Scientist: The binder covers a mostly helical surface, rich in arginine and lysine, on a Sigma-70 family RNA polymerase sigma factor from Bacillota.

The target sequence is: MDNGESTYRRFLDGDKNAFGEILDMYSENLIFFINRYVGNVSIAQELSEDVFVELLIHKRRYNFKTSLKTYIFTIGRNKAVGYLRRCAKHPECTYEYIENESDRRNLEDEFIKRERERELHRAINTLNEDYKTVLHLIYFEDMSYEQAAKVMKKNKKQIENLVYRARQALKKELEKEAMLP

The starting minibinder, 65 residues long, is: MEELKKELEEIVNEHLGPRLDAMDQKFSELEIKGKISEEQLERLKQATFEVYEFVVEKLKEIVSE

Backbone model:
């Protein structure tokens, strides 16, 4: 069970170890999540750091109405989208996919156990952006539909429909890959 | 009856939903490029959602007793 809220309370109360625990809880997963938007591990790390700097500087903005994980990932999504907007205004800022799957993403290898999940993540990465996001939040971050709705700025019904369609799209992609030599 | 309504919703989900999601992705790309505002993007995505819900509810209404 995630105890991020109690740890955040300790952080607010001045416990000097609490913020490090918050980083340990969320940093790697947040980097992976942001990277699905930006496709560049170095940028994802920088944006994740910016999320945690924002928590440190504005520590009293979190109001405990949502889970800390939901709050952190909402900020993460906003920063990722902001980066994409800046790249659209600056042609030299390239959003890159590495097509070589063997070396594509060292970060993914760190999050993906050797349980053959690499094929799953490759399939997910071919999908519509909202499909990638919702599958990540629900299945890798164990968010409820209500929590995912807040991160994605949708209502619960929209998330329910999106999860269904994302699962169908993933299923089709996995079936297609299984048929290819 | 509830099985038929579920089947109709699945048909719409399978055939219309993905096309509306593809439209939403294109709308998002327009917003990223600054061609539409964030408020316009939200309204466009709400519109595609309303189209989806309208179709589902209309089909269910047609088969209702």
């Amino acid at each position: 069970m995630d105890n991020g809220e109690s740890t955040y309370r300790r952080f607010l109360d001045g416990d000097k170890n609490a913020f490090g625990e918050i980083l340990d809880m969320y940093s790697e997963n947040l980097i992976f999540f942001i990277n699905r938007y930006v496709g560049n591990v170095s940028i994802a790390q920088e944006l994740s750091e910016d999320v945690f700097v924002e928590l440190l500087i504005h520590k009293r903005r979190y109001n405990f109405k949502t889970s800390l994980k939901t709050y952190i990932f909402t900020i993460g999504r906003n920063k990722a989208v902001g980066y994409l907007r800046r790249c659209a205004k600056h042609p030299e800022c390239t959003y890159e996919y590495i097509e070589n799957e063997s070396d594509r993403r060292n970060l993914e290898d760190e999050f993906i156990k050797r349980e053959r999940e690499r094929e799953l993540h490759r399939a997910i990465n071919t999908l519509n952006e909202d499909y990638k996001t919702v599958l990540h939040l629900i299945y890798f971050e164990d968010m409820s539909y209500e929590q995912a709705a807040k991160v994605m700025k949708k209502n619960k019904k929209q998330i329910e429909n999106l999860v269904y369609r994302a699962r169908q799209a993933l299923k089709k992609e996995l079936e297609k890959e299984a048929m290819l030599p | 009856m509830e099985e038929l309504k579920k089947e109709l919703e699945e048909i719409v989900n399978e055939h219309l939903g993905p096309r509306l999601d593809a439209m939403d992705q294109k709308f998002s790309e327009l917003e990223i490029k600054g061609k539409i505002s964030e408020e316009q993007l939200e309204r466009l995505k709400q519109a595609t959602f309303e189209v989806y819900e309208f179709v589902v509810e209309k089909l269910k209404e047609i088969v209702s007793e």

Colleague: It lays two helices against that surface. All structures and binding outcomes here come from computation, not measurement.

Scientist: Does replacing binder Pro18 with Asp and Asp21 with Gly favour binding or disfavour it?

Colleague: Neither, the prediction suggests, so the start remains our baseline, the best design so far. Gly21 gives up the aspartate's hydrogen bonds to target Asn128 and Tyr131 and its salt bridge to Arg165. Asp18 trades packing on Arg165 for a salt bridge to target Lys172, perhaps compensating.

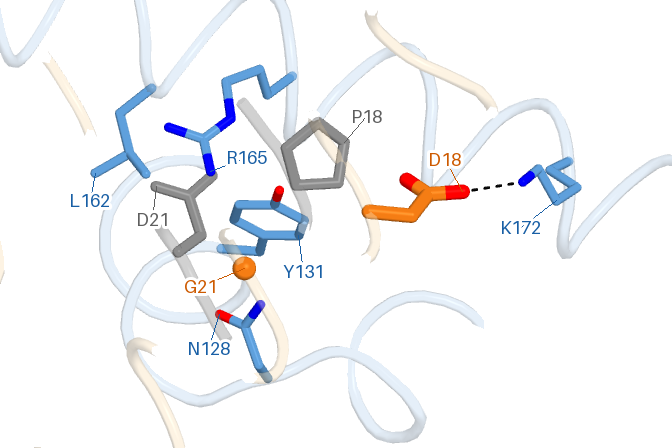
Pro18 to Asp and Asp21 to Gly near target Tyr131, Arg165 and Lys172, with old side chains gray, new ones orange and target residues blue. Here and below, any dashes link polar atoms that lie close in one sampled model; the text goes by what most predictions agree on, which may be fewer bonds.

Scientist: Imagine the baseline with Ile32 to Thr and Glu38 to Lys. How would affinity compare?

Colleague: Predicted affinity is far lower, with no reliable placement on the target. Ile32 normally rests against target Leu84 and Arg85, while Glu38 pairs with Arg85. Shrinking a hydrophobic contact and putting positive charge beside arginine could each hurt.

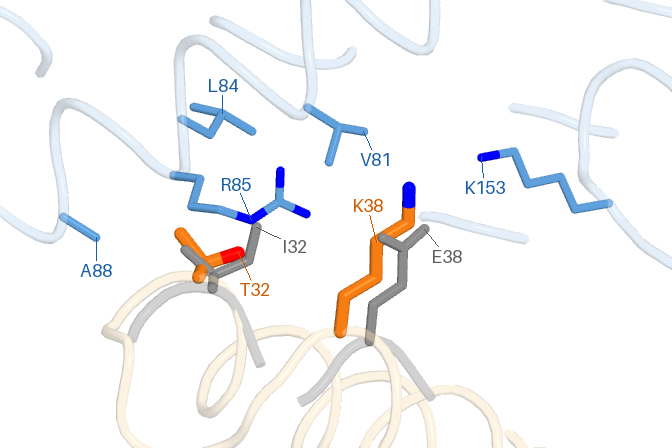
Ile32 to Thr and Glu38 to Lys near target Leu84 and Arg85.

Scientist: How does Lys45 to His look for binding?

Colleague: Unremarkable, with predicted binding about unchanged, so it isn't kept. Histidine removes a positive charge near target Lys154, but only grazes that residue and Gln158.

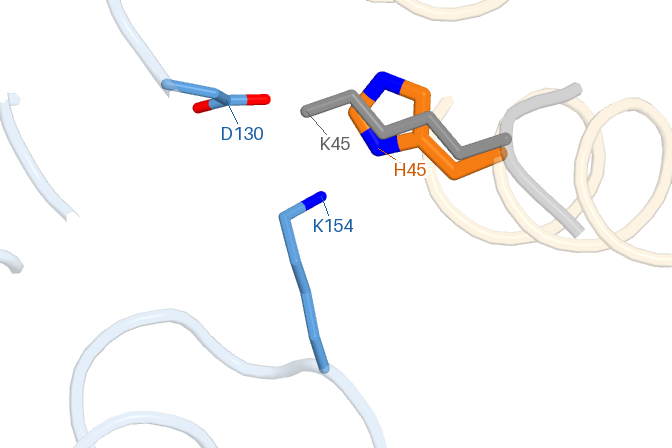
Lys45 to His near target Asp130 and Lys154.

Scientist: What do Gln25 to Lys and Glu53 to Tyr do to complex formation?

Colleague: It is predicted to be strongly disfavoured, leaving no dependable pose. In the baseline, Gln25 hydrogen-bonds to target Asn128 and the Glu129 backbone, and Glu53 to target Asn161. The new side chains may not reproduce those bonds, though I can't apportion blame.

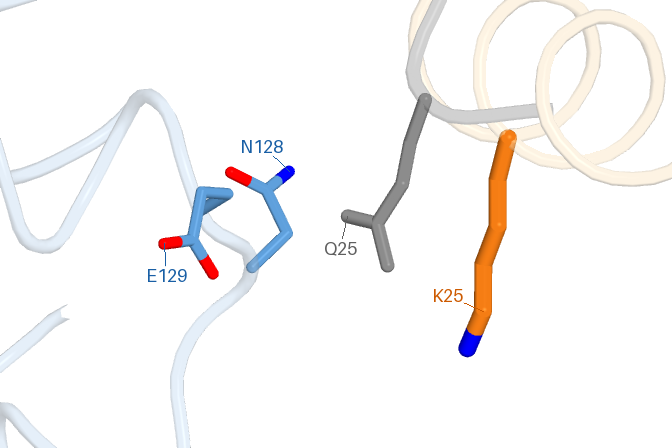
Gln25 to Lys near target Asn128 and Glu129.

Scientist: Are Gly17 to Glu, Glu31 to Trp and Ile32 to Tyr together favourable or unfavourable?

Colleague: Very unfavourable in the prediction, and the binder's position becomes uncertain. Gly17 skims target Arg165, Glu31 salt-bridges to Arg85, and Ile32 contacts Leu84 and Arg85. Every replacement adds bulk, so crowding is plausible.

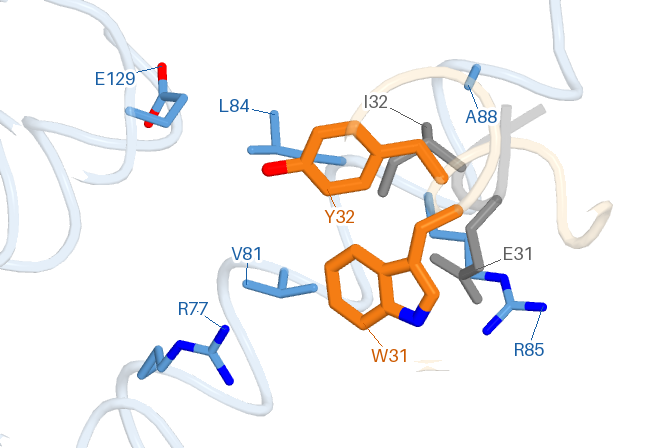
Glu31 to Trp and Ile32 to Tyr near target Val81, Leu84 and Arg85.

Scientist: Does Asn13 to Gln favour binding or disfavour it?

Colleague: The model favours it, and this becomes the baseline. Both amides lie against target Tyr164 and hydrogen-bond to Arg165. Glutamine's extra carbon may allow better geometry, but the contacts show no clear gain.

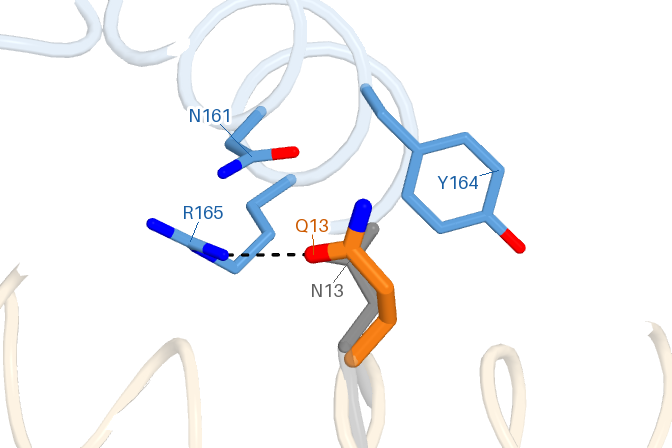
Asn13 to Gln near target Asn161, Tyr164 and Arg165.

Scientist: Suppose the next design differs only by Ser28 to Asn and Phe49 to Gly. What of its affinity?

Colleague: It is expected to be much lower. Asn28 reaches target Asp130 with a hydrogen bond serine lacked, but Gly49 loses the ring that packed against target Lys157 and Gln158. That missing cover is my suspect, though the replacements came together.

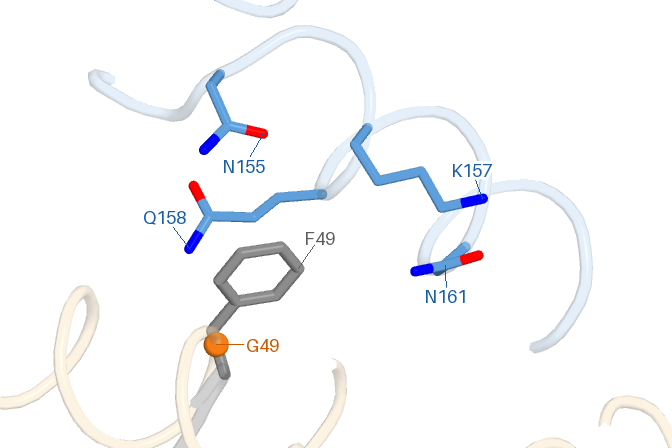
Phe49 to Gly near target Lys157 and Gln158.

Scientist: How do Glu31 to Phe and Tyr52 to Phe look?

Colleague: Promising: predicted binding improves, and both join the baseline. Phe31 exchanges a salt bridge to target Arg85 for packing on Val81 and Arg85, plus a backbone hydrogen bond to Arg85. Glu38 loses its bridge there too. Phe52 settles against target Asn161, which tyrosine only brushed in the preceding baseline. Nonpolar rings may suit both places, since even polar side chains offer carbon surfaces to cover.

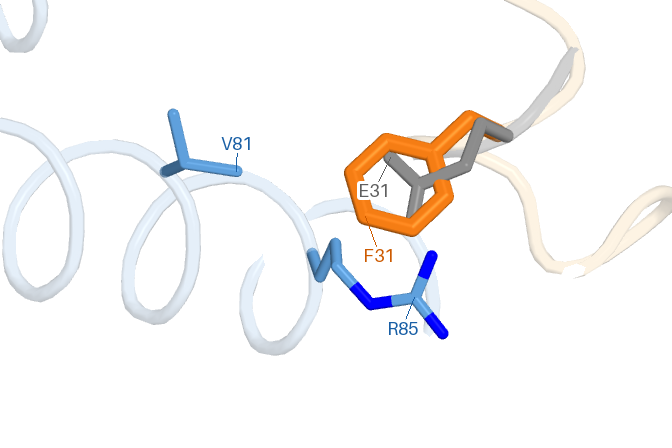
Glu31 to Phe near target Val81 and Arg85.

Scientist: What is the forecast for complex formation with Arg43 to Lys and Lys45 to His?

Colleague: It is predicted to be essentially unaffected, so the baseline stands. Neither residue at 43 holds a steady target contact. Lys45 by now pairs with target Asp130 while sitting near Lys154. Histidine instead hydrogen-bonds to Lys154 and, through backbone, to Gln158, apparently an even trade.

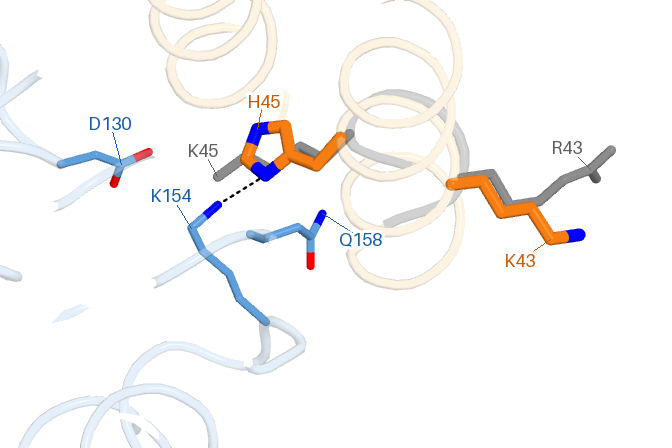
Arg43 to Lys and Lys45 to His, with target Asp130, Lys154 and Gln158.

Scientist: Is combining Ile36 to Leu, Phe49 to His and Phe52 to Leu favourable or unfavourable?

Colleague: Markedly unfavourable, as modelled. Loop position 36 stays marginal to target Arg85. His49 still lies on Lys157 and Gln158 but is smaller and more polar, and Leu52 loses close packing on Asn161. Together they probably cover this patch less well.

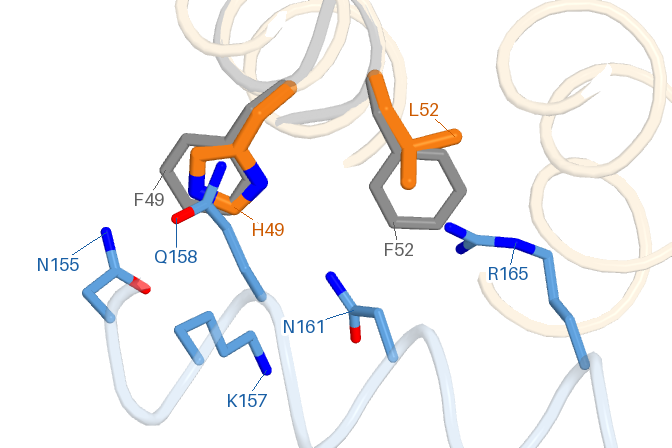
Phe49 to His and Phe52 to Leu near target Lys157, Gln158 and Asn161.

Scientist: Do Ser28 to Asn, Arg43 to Lys and Lys45 to His together favour binding?

Colleague: They do in the prediction, and all are carried forward. Lys43 and His45 behave as before, and that pair alone was neutral, so Asn28 appears to make the difference in this setting. It hydrogen-bonds to target Asp130, the partner Lys45 leaves behind. Binder Glu38 also gains a salt bridge to target Arg77, while Gln25 loses its bond to Glu129.

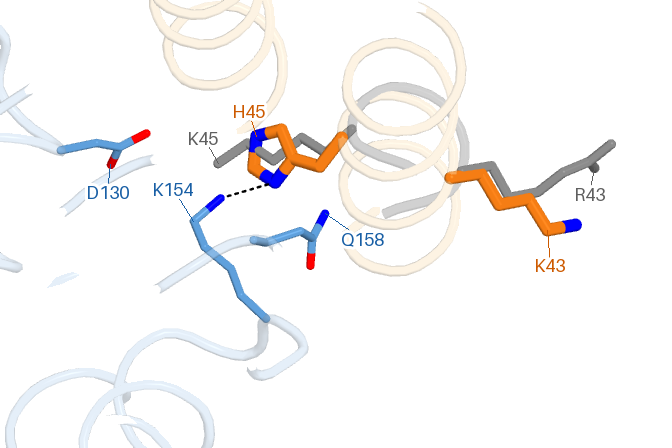
Arg43 to Lys and Lys45 to His, with target Asp130, Lys154 and Gln158.

Scientist: Picture this baseline with just His15 to Asn. How would affinity compare?

Colleague: Computed affinity is comparable, and His15 stays. Neither side chain engages the target steadily. A new hydrogen bond from binder Glu14 to target Tyr164 brings no evident benefit.

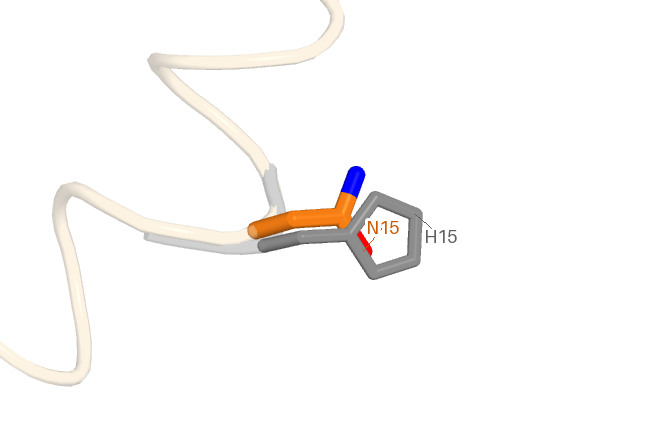
His15 to Asn, with no target residue close enough to draw.

Scientist: How do Glu10 to Gln, Gln13 to Phe and Phe31 to Asp look?

Colleague: Poor; predicted binding deteriorates sharply, and no convincing pose emerges. Glu10 hardly meets target Tyr164, but Gln13 now hydrogen-bonds to Asn161 and Arg165, which a phenyl ring cannot do. Aspartate is also ill suited to covering Val81 as Phe31 does. Either loss could matter.

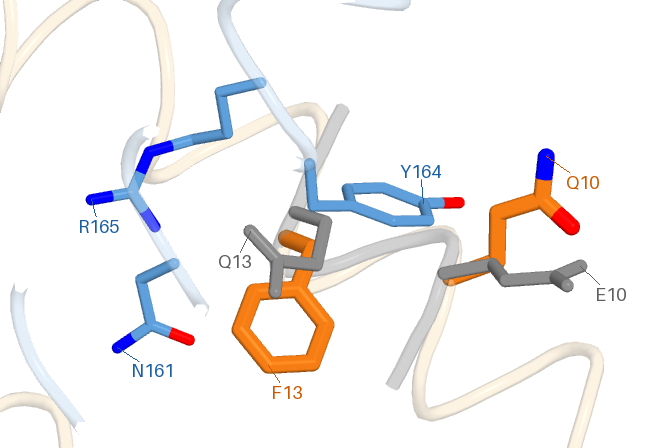
Glu10 to Gln and Gln13 to Phe, laid onto the earlier design's pose, near target Asn161, Tyr164 and Arg165.

Scientist: What happens to complex formation with Ile32 to Asp and Lys33 to Tyr?

Colleague: It is predicted to be heavily disfavoured. Tyr33 packs against target Ala88, which lysine scarcely reached, but Asp32 abandons Leu84, making only a backbone hydrogen bond with Arg85. Neighbouring Phe31 loses its hold on Arg85, and Gln25 its bond to Asn128. A charge in place of isoleucine may unsettle this hydrophobic patch.

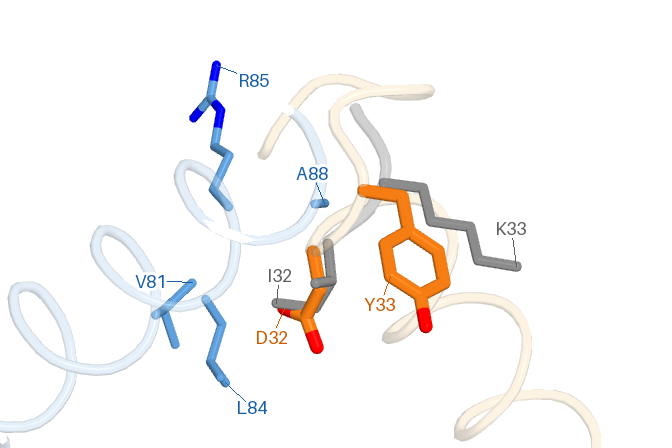
Ile32 to Asp and Lys33 to Tyr near target Leu84, Arg85 and Ala88.

Scientist: Are Leu41 to Asn and Gln46 to Glu favourable or unfavourable?

Colleague: Favourable by prediction, so both are kept. Position 41 has no steady target contact either way, and 46 stays at the fringe of target Gln158. Binder Glu42 newly packs on target Lys153. Extra negative charge may suit this lysine-rich region, but the contacts explain little.

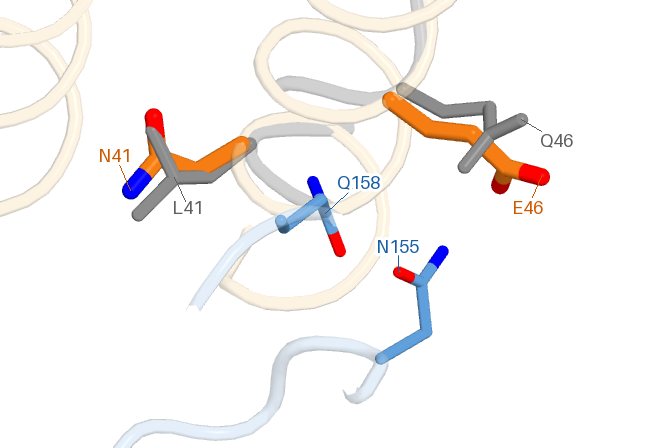
Leu41 to Asn and Gln46 to Glu, with target Asn155 and Gln158.

Scientist: Which design is best overall?

Colleague: That last one, with a confidently modelled interface and predicted binding far better than the start's. It carries Gln13, Asn28, Phe31, Asn41, Lys43, His45, Glu46 and Phe52.

Its sequence is: MEELKKELEEIVQEHLGPRLDAMDQKFNELFIKGKISEEQNEKLHEATFEVFEFVVEKLKEIVSE

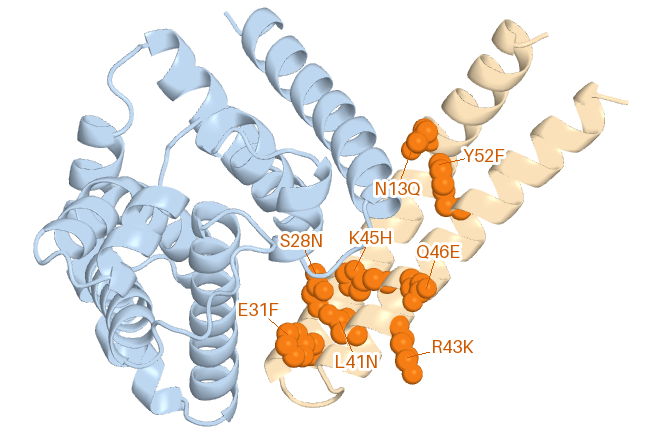
The final complex, target pale blue and binder pale orange, with side chains that differ from the start as orange spheres.

Scientist: So what does this target want from a binder?

Colleague: The predictions favour nonpolar packing supported by hydrogen bonds. Binder Phe31 and Ile32 cover target Val81, Leu84 and Arg85, while Phe49 and Phe52 cover Lys157, Gln158 and Asn161. Amides suit binder positions 13, facing target Asn161 and Arg165; 25, facing Asn128; and 28, facing Asp130. Binder Asp21 and Glu38 pair with target arginines, and Glu53 bonds to Asn161, though Asp21 could be traded away alongside a new Asp18.

The predictions argue against shrinking the phenylalanines, replacing Ile32 with polar or bulky residues, or adding lysine at 25 or 38. Those warnings all come from combined replacements, so each individual position's share remains uncertain.